Side-chain edits in a minibinder against a YbaK-related protein

A phenylalanine on a strand of the target, a YbaK/aminoacyl-tRNA synthetase-associated domain-containing protein, marks the site addressed by this 79-residue minibinder. All structures, and all gains, losses and ties in affinity, are computed estimates rather than measurements.

Target sequence: MTVARVENQLFRFKPAVQLDPQRIVDELGGKRSGQYVMLSLVAPRATLLVDLEGKIIVHGCRKQDLAHLAAKEVMLRLGEDESGMTFEVGPVVASFDFESPVSLEGVPDLFPEAVLDSELDCLRIDDHKHEIKLLLFRNGRGIATESRHVKLVAMAARRWKQRLSDENLLG

Starting binder: MVKVKIVVISDKGIKGAEIEMPKDASDEEIGEKIMDALNRLIGVDPNDEGAIEQVKKYVKNLKEKIKEQGDDVIFPIHV

This is the structural model for those sequences.
């Protein structure tokens, strides 16, 4: 049975007080990176991104409680009220393994939602049924890059393994 | 030698690089290869204190993946 393993999960927090990302730069020494301001914390150890809406996105924590503590630390350092912060579960990056090689070149002819990416040497798959994007590599290992939950990744991986096996594209 | 495909998932899209290392590579050698890939692919500053600490976590995770997968490892990094 194909299983999915969480490789990374983002935790998103919305402070009750609207944050201006520029304050992270000016007051905490944060650095702009694309449309985010990035701040590295040591205690608790985490990397935080503050988006244009003032949401705090926490990387590097495996547990919600630790991620929440990191988000509260930012509010405290800004001298802002950290109470009333709301939480949402961010996107999951997960891995799976078919344990069998995939004939990548044969897949797009049969499955229009799968496109060969020559730079990555993988398939990019839009699984519309589960609303997930997958990367599937030649050795049968894969990554889900945009998913709300690891259970959806497991379901999508099982579906694609079966579909490819039925067409003799595994092995 | 162990082949690893680093797959970086970021707001700039999905980019990848292959790195190779001896099976007995030190943590420092593995970390340098991961950091070099991140710098090349998404411009991470190798002197950023947060990035240095995060790469130490990636080294630990990659060593576990190598133990599990042996070779031709697929290693996602979500930034």
């Amino acid at each position: 049975m194909t299983v999915a393993r969480v490789e990374n999960q983002l935790f998103r927090f919305k402070p009750a007080v609207q944050l201006d990302p520029q304050r992270i730069v000016d007051e905490l020494g944060g650095k702009r990176s694309g449309q985010y301001v990035m701040l590295s914390l040591v205690a608790p150890r985490a990397t935080l991104l503050v988006d244009l809406e003032g949401k705090i996105i926490v990387h590097g924590c495996r547990k919600q409680d630790l991620a929440h503590l990191a988000a509260k630390e930012v509010m405290l350092r800004l001298g802002e009220d950290e109470s009333g912060m709301t939480f949402e579960v961010g996107p999951v990056v997960a891995s799976f393994d078919f344990e069998s090689p995939v004939s990548l070149e044969g897949v797009p002819d049969l499955f229009p939602e799968a496109v060969l990416d020559s730079e990555l040497d993988c398939l990019r798959i839009d699984d519309h049924k589960h609303e997930i994007k997958l990367l599937l590599f030649r050795n049968g290992r894969g990554i889900a890059t945009e998913s709300r939950h690891v259970k959806l990744v497991a379901m999508a991986a099982r579906r694609w393994k079966q579909r490819l096996s039925d067409e003799n594209l595994l092995g | 030698m162990v082949k690893v495909k680093i797959v970086v998932i970021s707001d700039k899209g999905i980019k990848g690089a292959e790195i190779e290392m001896p099976k007995d590579a030190s943590d420092e050698e593995i970390g340098e290869k991961i950091m070099d890939a991140l710098n090349r692919l998404i411009g991470v500053d190798p002197n950023d204190e947060g990035a240095i600490e995060q790469v130490k976590k990636y080294v630990k995770n990659l060593k576990e993946k190598i133990k599990e997968q042996g070779d031709d490892v697929i290693f996602p990094i979500h930034v």

That phenylalanine, target F137, forms a nonpolar surface with I143, V93 and L135. The binder's strands lie against it, while its second helix reaches target R5, E7 and R141. Edits are always in the binder, and each variant is compared with the baseline, the best design so far, initially the starting sequence.

1. D48L replaces a loop aspartate that has no lasting contact with the target. The prediction is that binding is unchanged, and the edit is dropped. The leucine rests against target K31 and S33, but this polar surface probably offers a hydrocarbon side chain little reward.

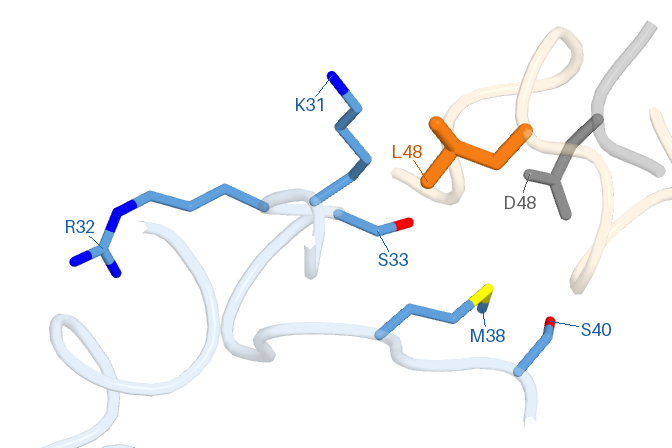
D48L near target K31, S33 and M38, with the old side chain gray, the new one orange and target residues blue. In every panel, a dashed line is a polar contact in that particular model; only those that persist from model to model count as bonds in the text.

2. V7T alters a first-strand valine lying against target F137 and I143. Under this edit, predicted affinity does not move, and the baseline stays. Threonine keeps I143 but loses F137, while binder K5 trades its hydrogen bond to the target L120 backbone for a salt bridge with D121. Threonine's valine-like shape may explain the tolerance.

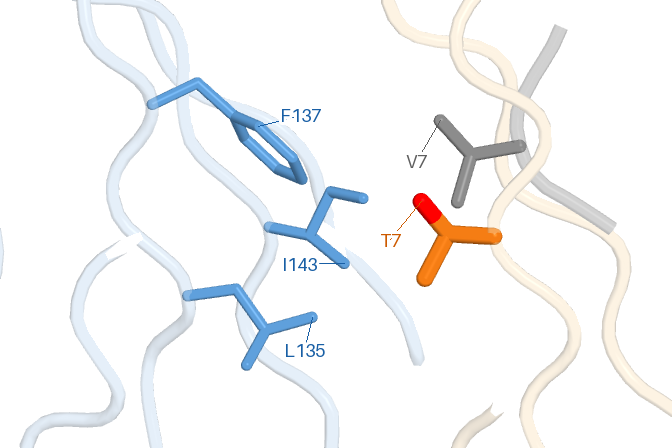
V7T with target L135, F137 and I143.

3. K15F+E53M changes a strand lysine that grazes target L120 and a helix glutamate with no steady partner. With both in place, the binder is predicted to match the baseline, and neither is kept. F15 still only grazes L120, and M53 meets target M38, apparently too little added burial to matter.

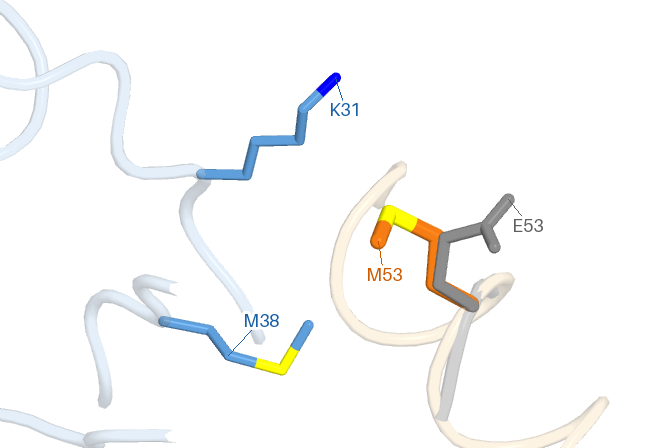
E53M with target K31 and M38, the old binder laid onto the new pose.

4. I9V shortens a first-strand isoleucine that sits against target V93 and T145. The change does not alter computed affinity and is not retained. Valine keeps both partners, although binder I74 loses touch with target I143. A smaller branched, nonpolar side chain seems sufficient here.

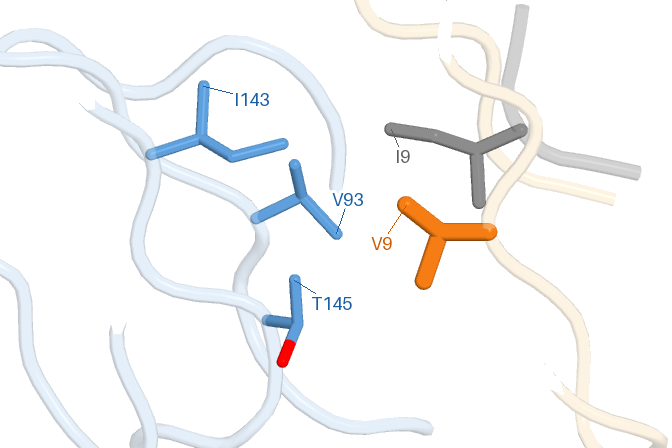
I9V with target V93, I143 and T145.

5. K15L+I74E changes the lysine beside target L120 and a third-strand isoleucine that contacts target F137, R141 and I143. The variant is predicted to bind far more loosely than the baseline and is discarded. No reliable bound arrangement emerges, so its contacts cannot be described. The edits are not separated, but the likelier cause is I74E, which would force a carboxylate to shed water against nonpolar F137 and I143.

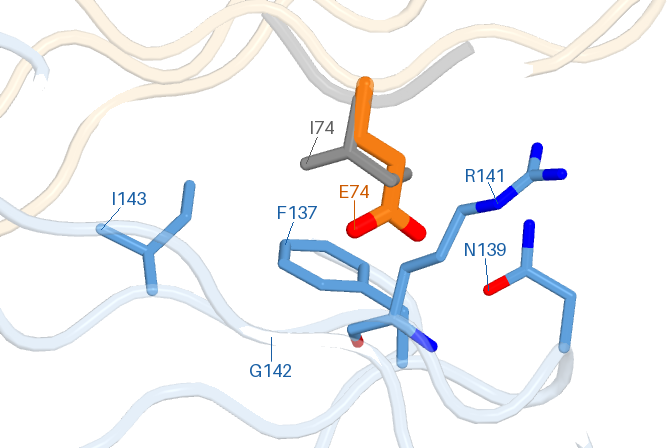
I74E with target F137, R141 and I143, the variant laid onto the earlier design's pose.

6. Q54A trims a second-helix glutamine that only brushes target T47. Binding is expected to stay the same, so the baseline stands. Alanine makes no persistent contact, and binder K65 gains a hydrogen bond to target S95. The glutamine probably contributes little.

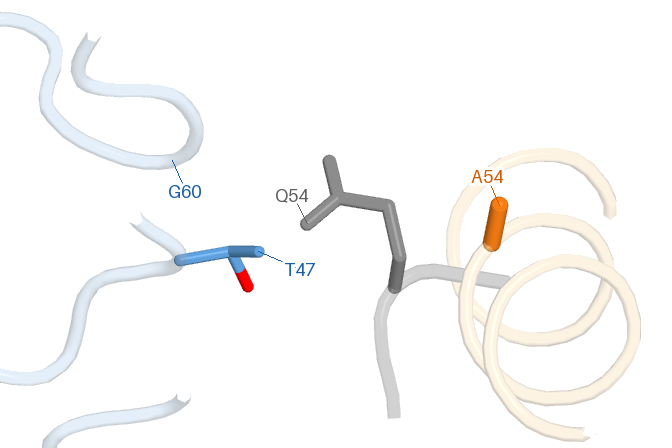
Q54A with target T47 and G60.

7. D11S+P76H replaces a loop aspartate without a steady partner and a third-strand proline nestled against target E7, V93 and I143. Modelled affinity moves downward, and the pair is rejected. S11 lightly touches target R12 and D51, and H76 keeps the proline's partners. Binder I14 and D72 gain contacts, but I9 leaves target V93, and D71 and D72 lose backbone hydrogen bonds to target R141. The bulkier histidine may displace the strands, though D11S could also contribute.

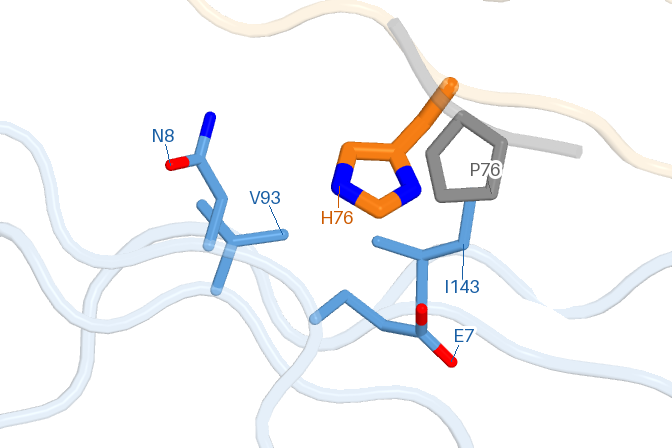
P76H with target E7, N8, V93 and I143.

8. K65E reverses the charge of a helix lysine that forms a salt bridge with target E7. The binder appears, in the prediction, to equal the baseline, and the lysine stays. E65 lies near the like-charged E7 but pairs with target R5, so neighboring opposite charges may accommodate either sign. The binder's backbone hydrogen bonds to target R141 also disappear without evident cost.

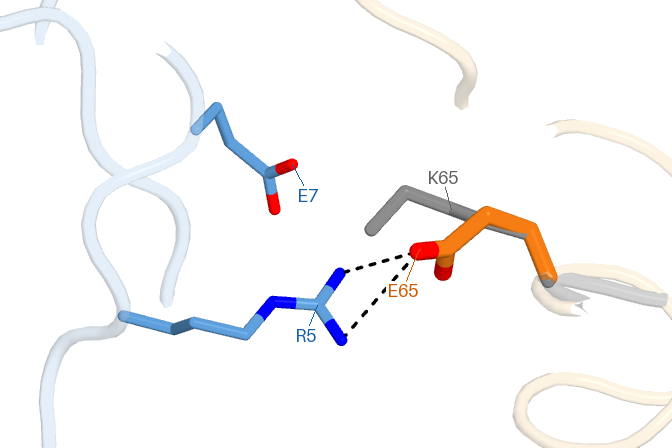
K65E with target R5 and E7, the old binder laid onto the new pose.

9. I14K puts a charge in place of a second-strand isoleucine touching target L120, L135 and T145. The edit leaves predicted affinity unaltered and is set aside. Lysine loses L120 and approaches the positive target R124, yet keeps L135 and T145. Its hydrocarbon stem probably stands in for the isoleucine.

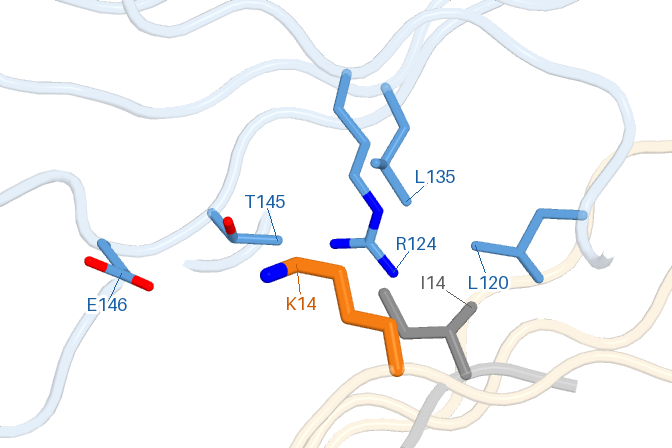
I14K with target L120, R124, L135 and T145.

10. Q54M+K57R changes two second-helix residues that are in glancing contact with target T47 and G60, respectively. The variant is predicted to bind more tightly and becomes the baseline. M54 lies against target T47 and H59, R57 settles onto G60, and the backbone of binder D45 gains a hydrogen bond to target S33. These long side chains plausibly close a loosely fitted part of the interface, but their separate shares are unknown.

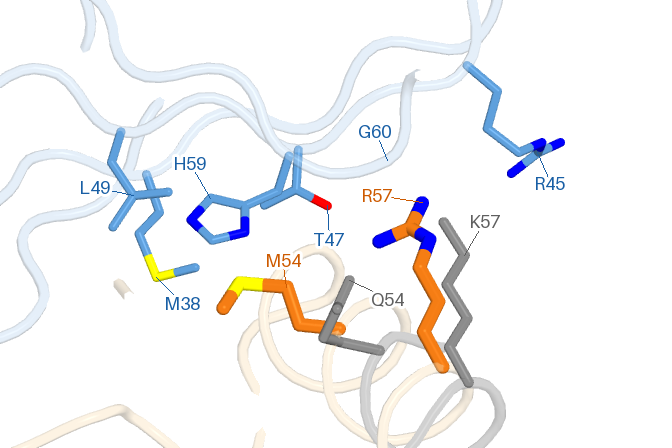
Q54M+K57R with target M38, T47, H59 and G60.

11. K15Y+V73I enlarges two strand residues that skim target L120 and R141, respectively. The calculation suggests no change in binding, and neither edit is carried forward. Both new side chains remain marginal, and binder I74 loses its contact with target R141. As with phenylalanine, an aromatic ring at position 15 seems to find little to cover.

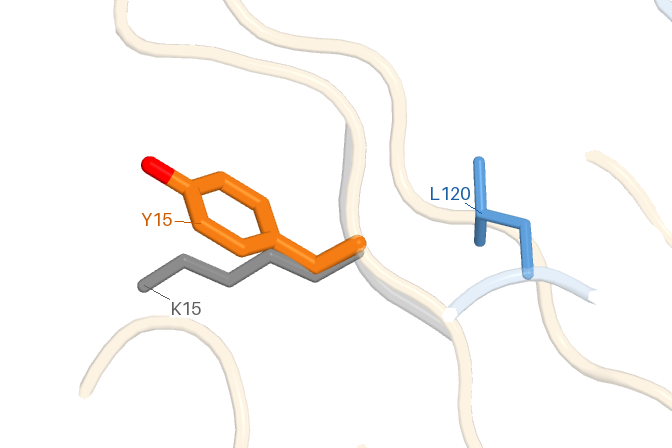
K15Y with target L120.

12. K5P+V7I edits the first strand, where the lysine touches target F137 and hydrogen-bonds to the L120 backbone, and the valine now contacts only I143. Predicted affinity holds steady, and the baseline is kept. Proline gives up the hydrogen bond and nearly all contact with F137, whereas isoleucine reaches both F137 and I143. Binder D72 gains a salt bridge with target R141, while M54 slips off target T47. Gains and losses may cancel.

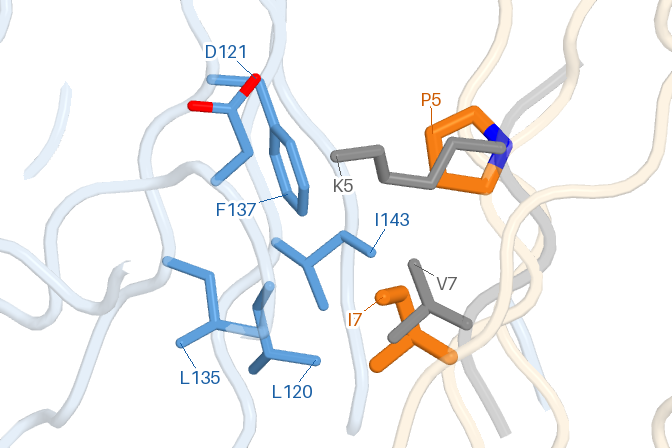
K5P+V7I with target L120, F137 and I143.

13. V7E+R57E places glutamates at the valine on target I143 and the arginine on target G60. The binder is predicted to underperform the baseline, and the variant is dropped. Binder E7 lies against target F137 and I143, E57 has no stable partner, and K5 loses its hydrogen bond to target L120. Charge on a nonpolar surface and loss of the arginine's contact are both plausible causes.

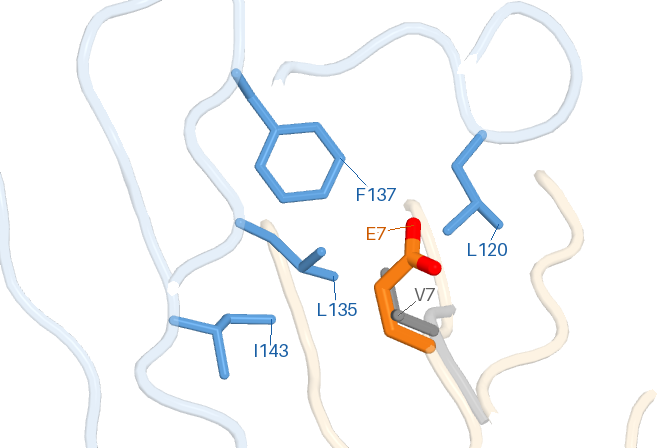
V7E with target L135, F137 and I143.

14. V79L lengthens the C-terminal valine, which only just reaches target L10, Y36, L49 and H59. The change increases computed affinity and joins Q54M+K57R in the baseline. Leucine rests against target Y36, and its backbone hydrogen-bonds to R12. Binder R57 gains a hydrogen bond to the target H59 backbone, while D72 loses one to R141. The extra reach probably lets the chain end seat on the tyrosine ring.

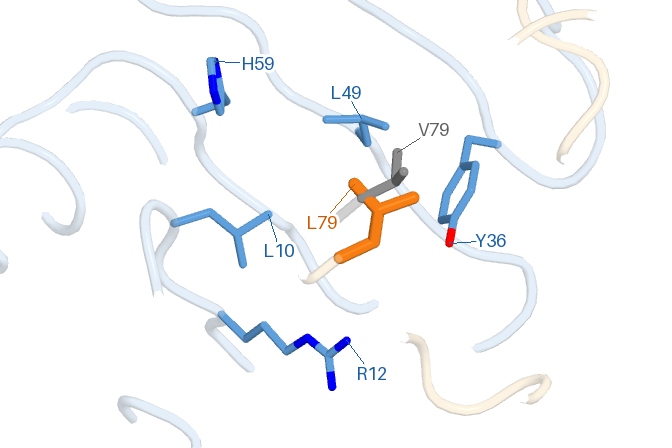
V79L with target L10, R12, Y36, L49 and H59.

15. E49D shortens a helix glutamate at the fringe of target S40. The variant is predicted to be on par with the baseline and is not adopted. Aspartate keeps the same charge and the same faint contact, so little change would be expected.

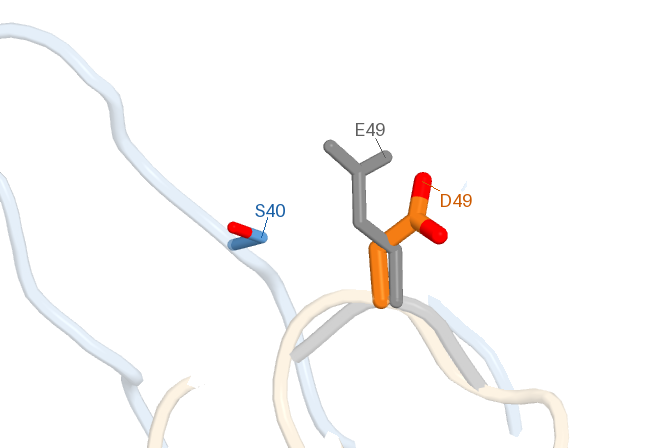
E49D with target S40.

16. I9S+D11W replaces the isoleucine on target V93 and T145 and the loop aspartate, which now forms a salt bridge with target R12. The prediction is a large weakening of binding, and both edits are discarded. Serine loses V93 and scarcely reaches T145. Tryptophan contacts target Q35 and Y36 in place of the salt bridge, and binder R57 loses its hydrogen bonds to target T47 and H59. Regained backbone bonds to target R141 do not compensate. Lost nonpolar cover, lost charge pairing and the bulky ring could each contribute.

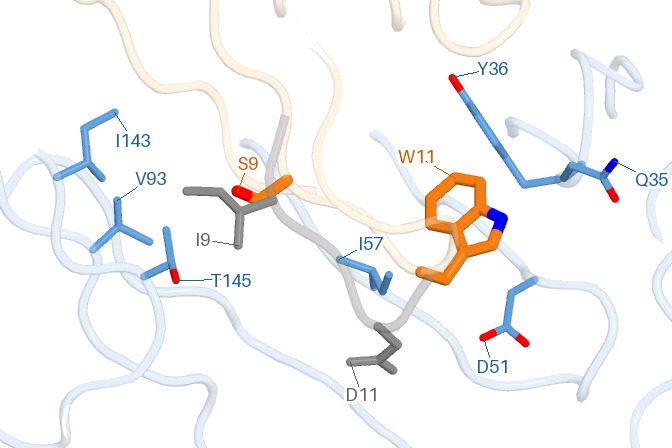
I9S+D11W with target Q35, Y36, V93 and T145.

The best design overall is Q54M+K57R+V79L, which is predicted to bind more tightly than the starting binder, with a confidently modelled interface.

Final binder: MVKVKIVVISDKGIKGAEIEMPKDASDEEIGEKIMDALNRLIGVDPNDEGAIEMVKRYVKNLKEKIKEQGDDVIFPIHL

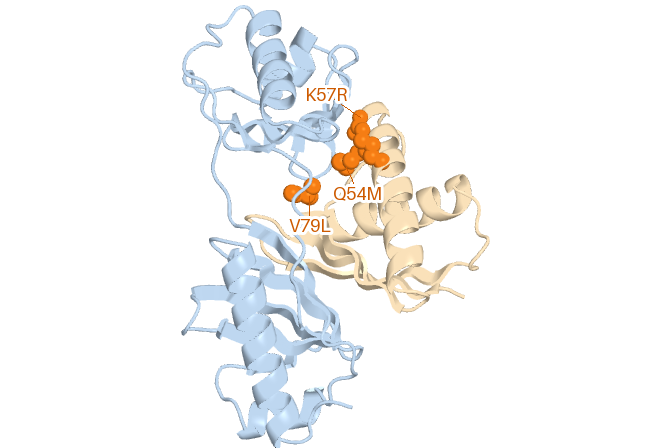
The final complex, with the target pale blue, the binder pale orange and the side chains that differ from the start as orange spheres.

The predictions favor compact, largely nonpolar side chains over the target's F137, I143, V93 and T145, supplied by binder V7, I9, I74 and P76. Conservative changes are tolerated at positions 7 and 9. Variants containing V7E, I74E, I9S or P76H all fare worse, so these edits are best avoided, although each is tested only alongside another.

The predicted gains come from firming up glancing contacts. The favored combination is methionine at binder position 54, against target M38, T47 and H59, with arginine at 57, which hydrogen-bonds to T47 and H59 and covers G60. Position 79 favors leucine against target Y36. Aspartate at 11 pairs with target R12 and is prudent to keep, since both variants lacking it fare worse, though neither isolates it.

Binder position 65 accepts either charge, and position 14 tolerates lysine. Variants that add hydrophobic bulk at peripheral positions 15, 48, 53 or 73 bring no predicted benefit, so a new contact alone is not enough for this target.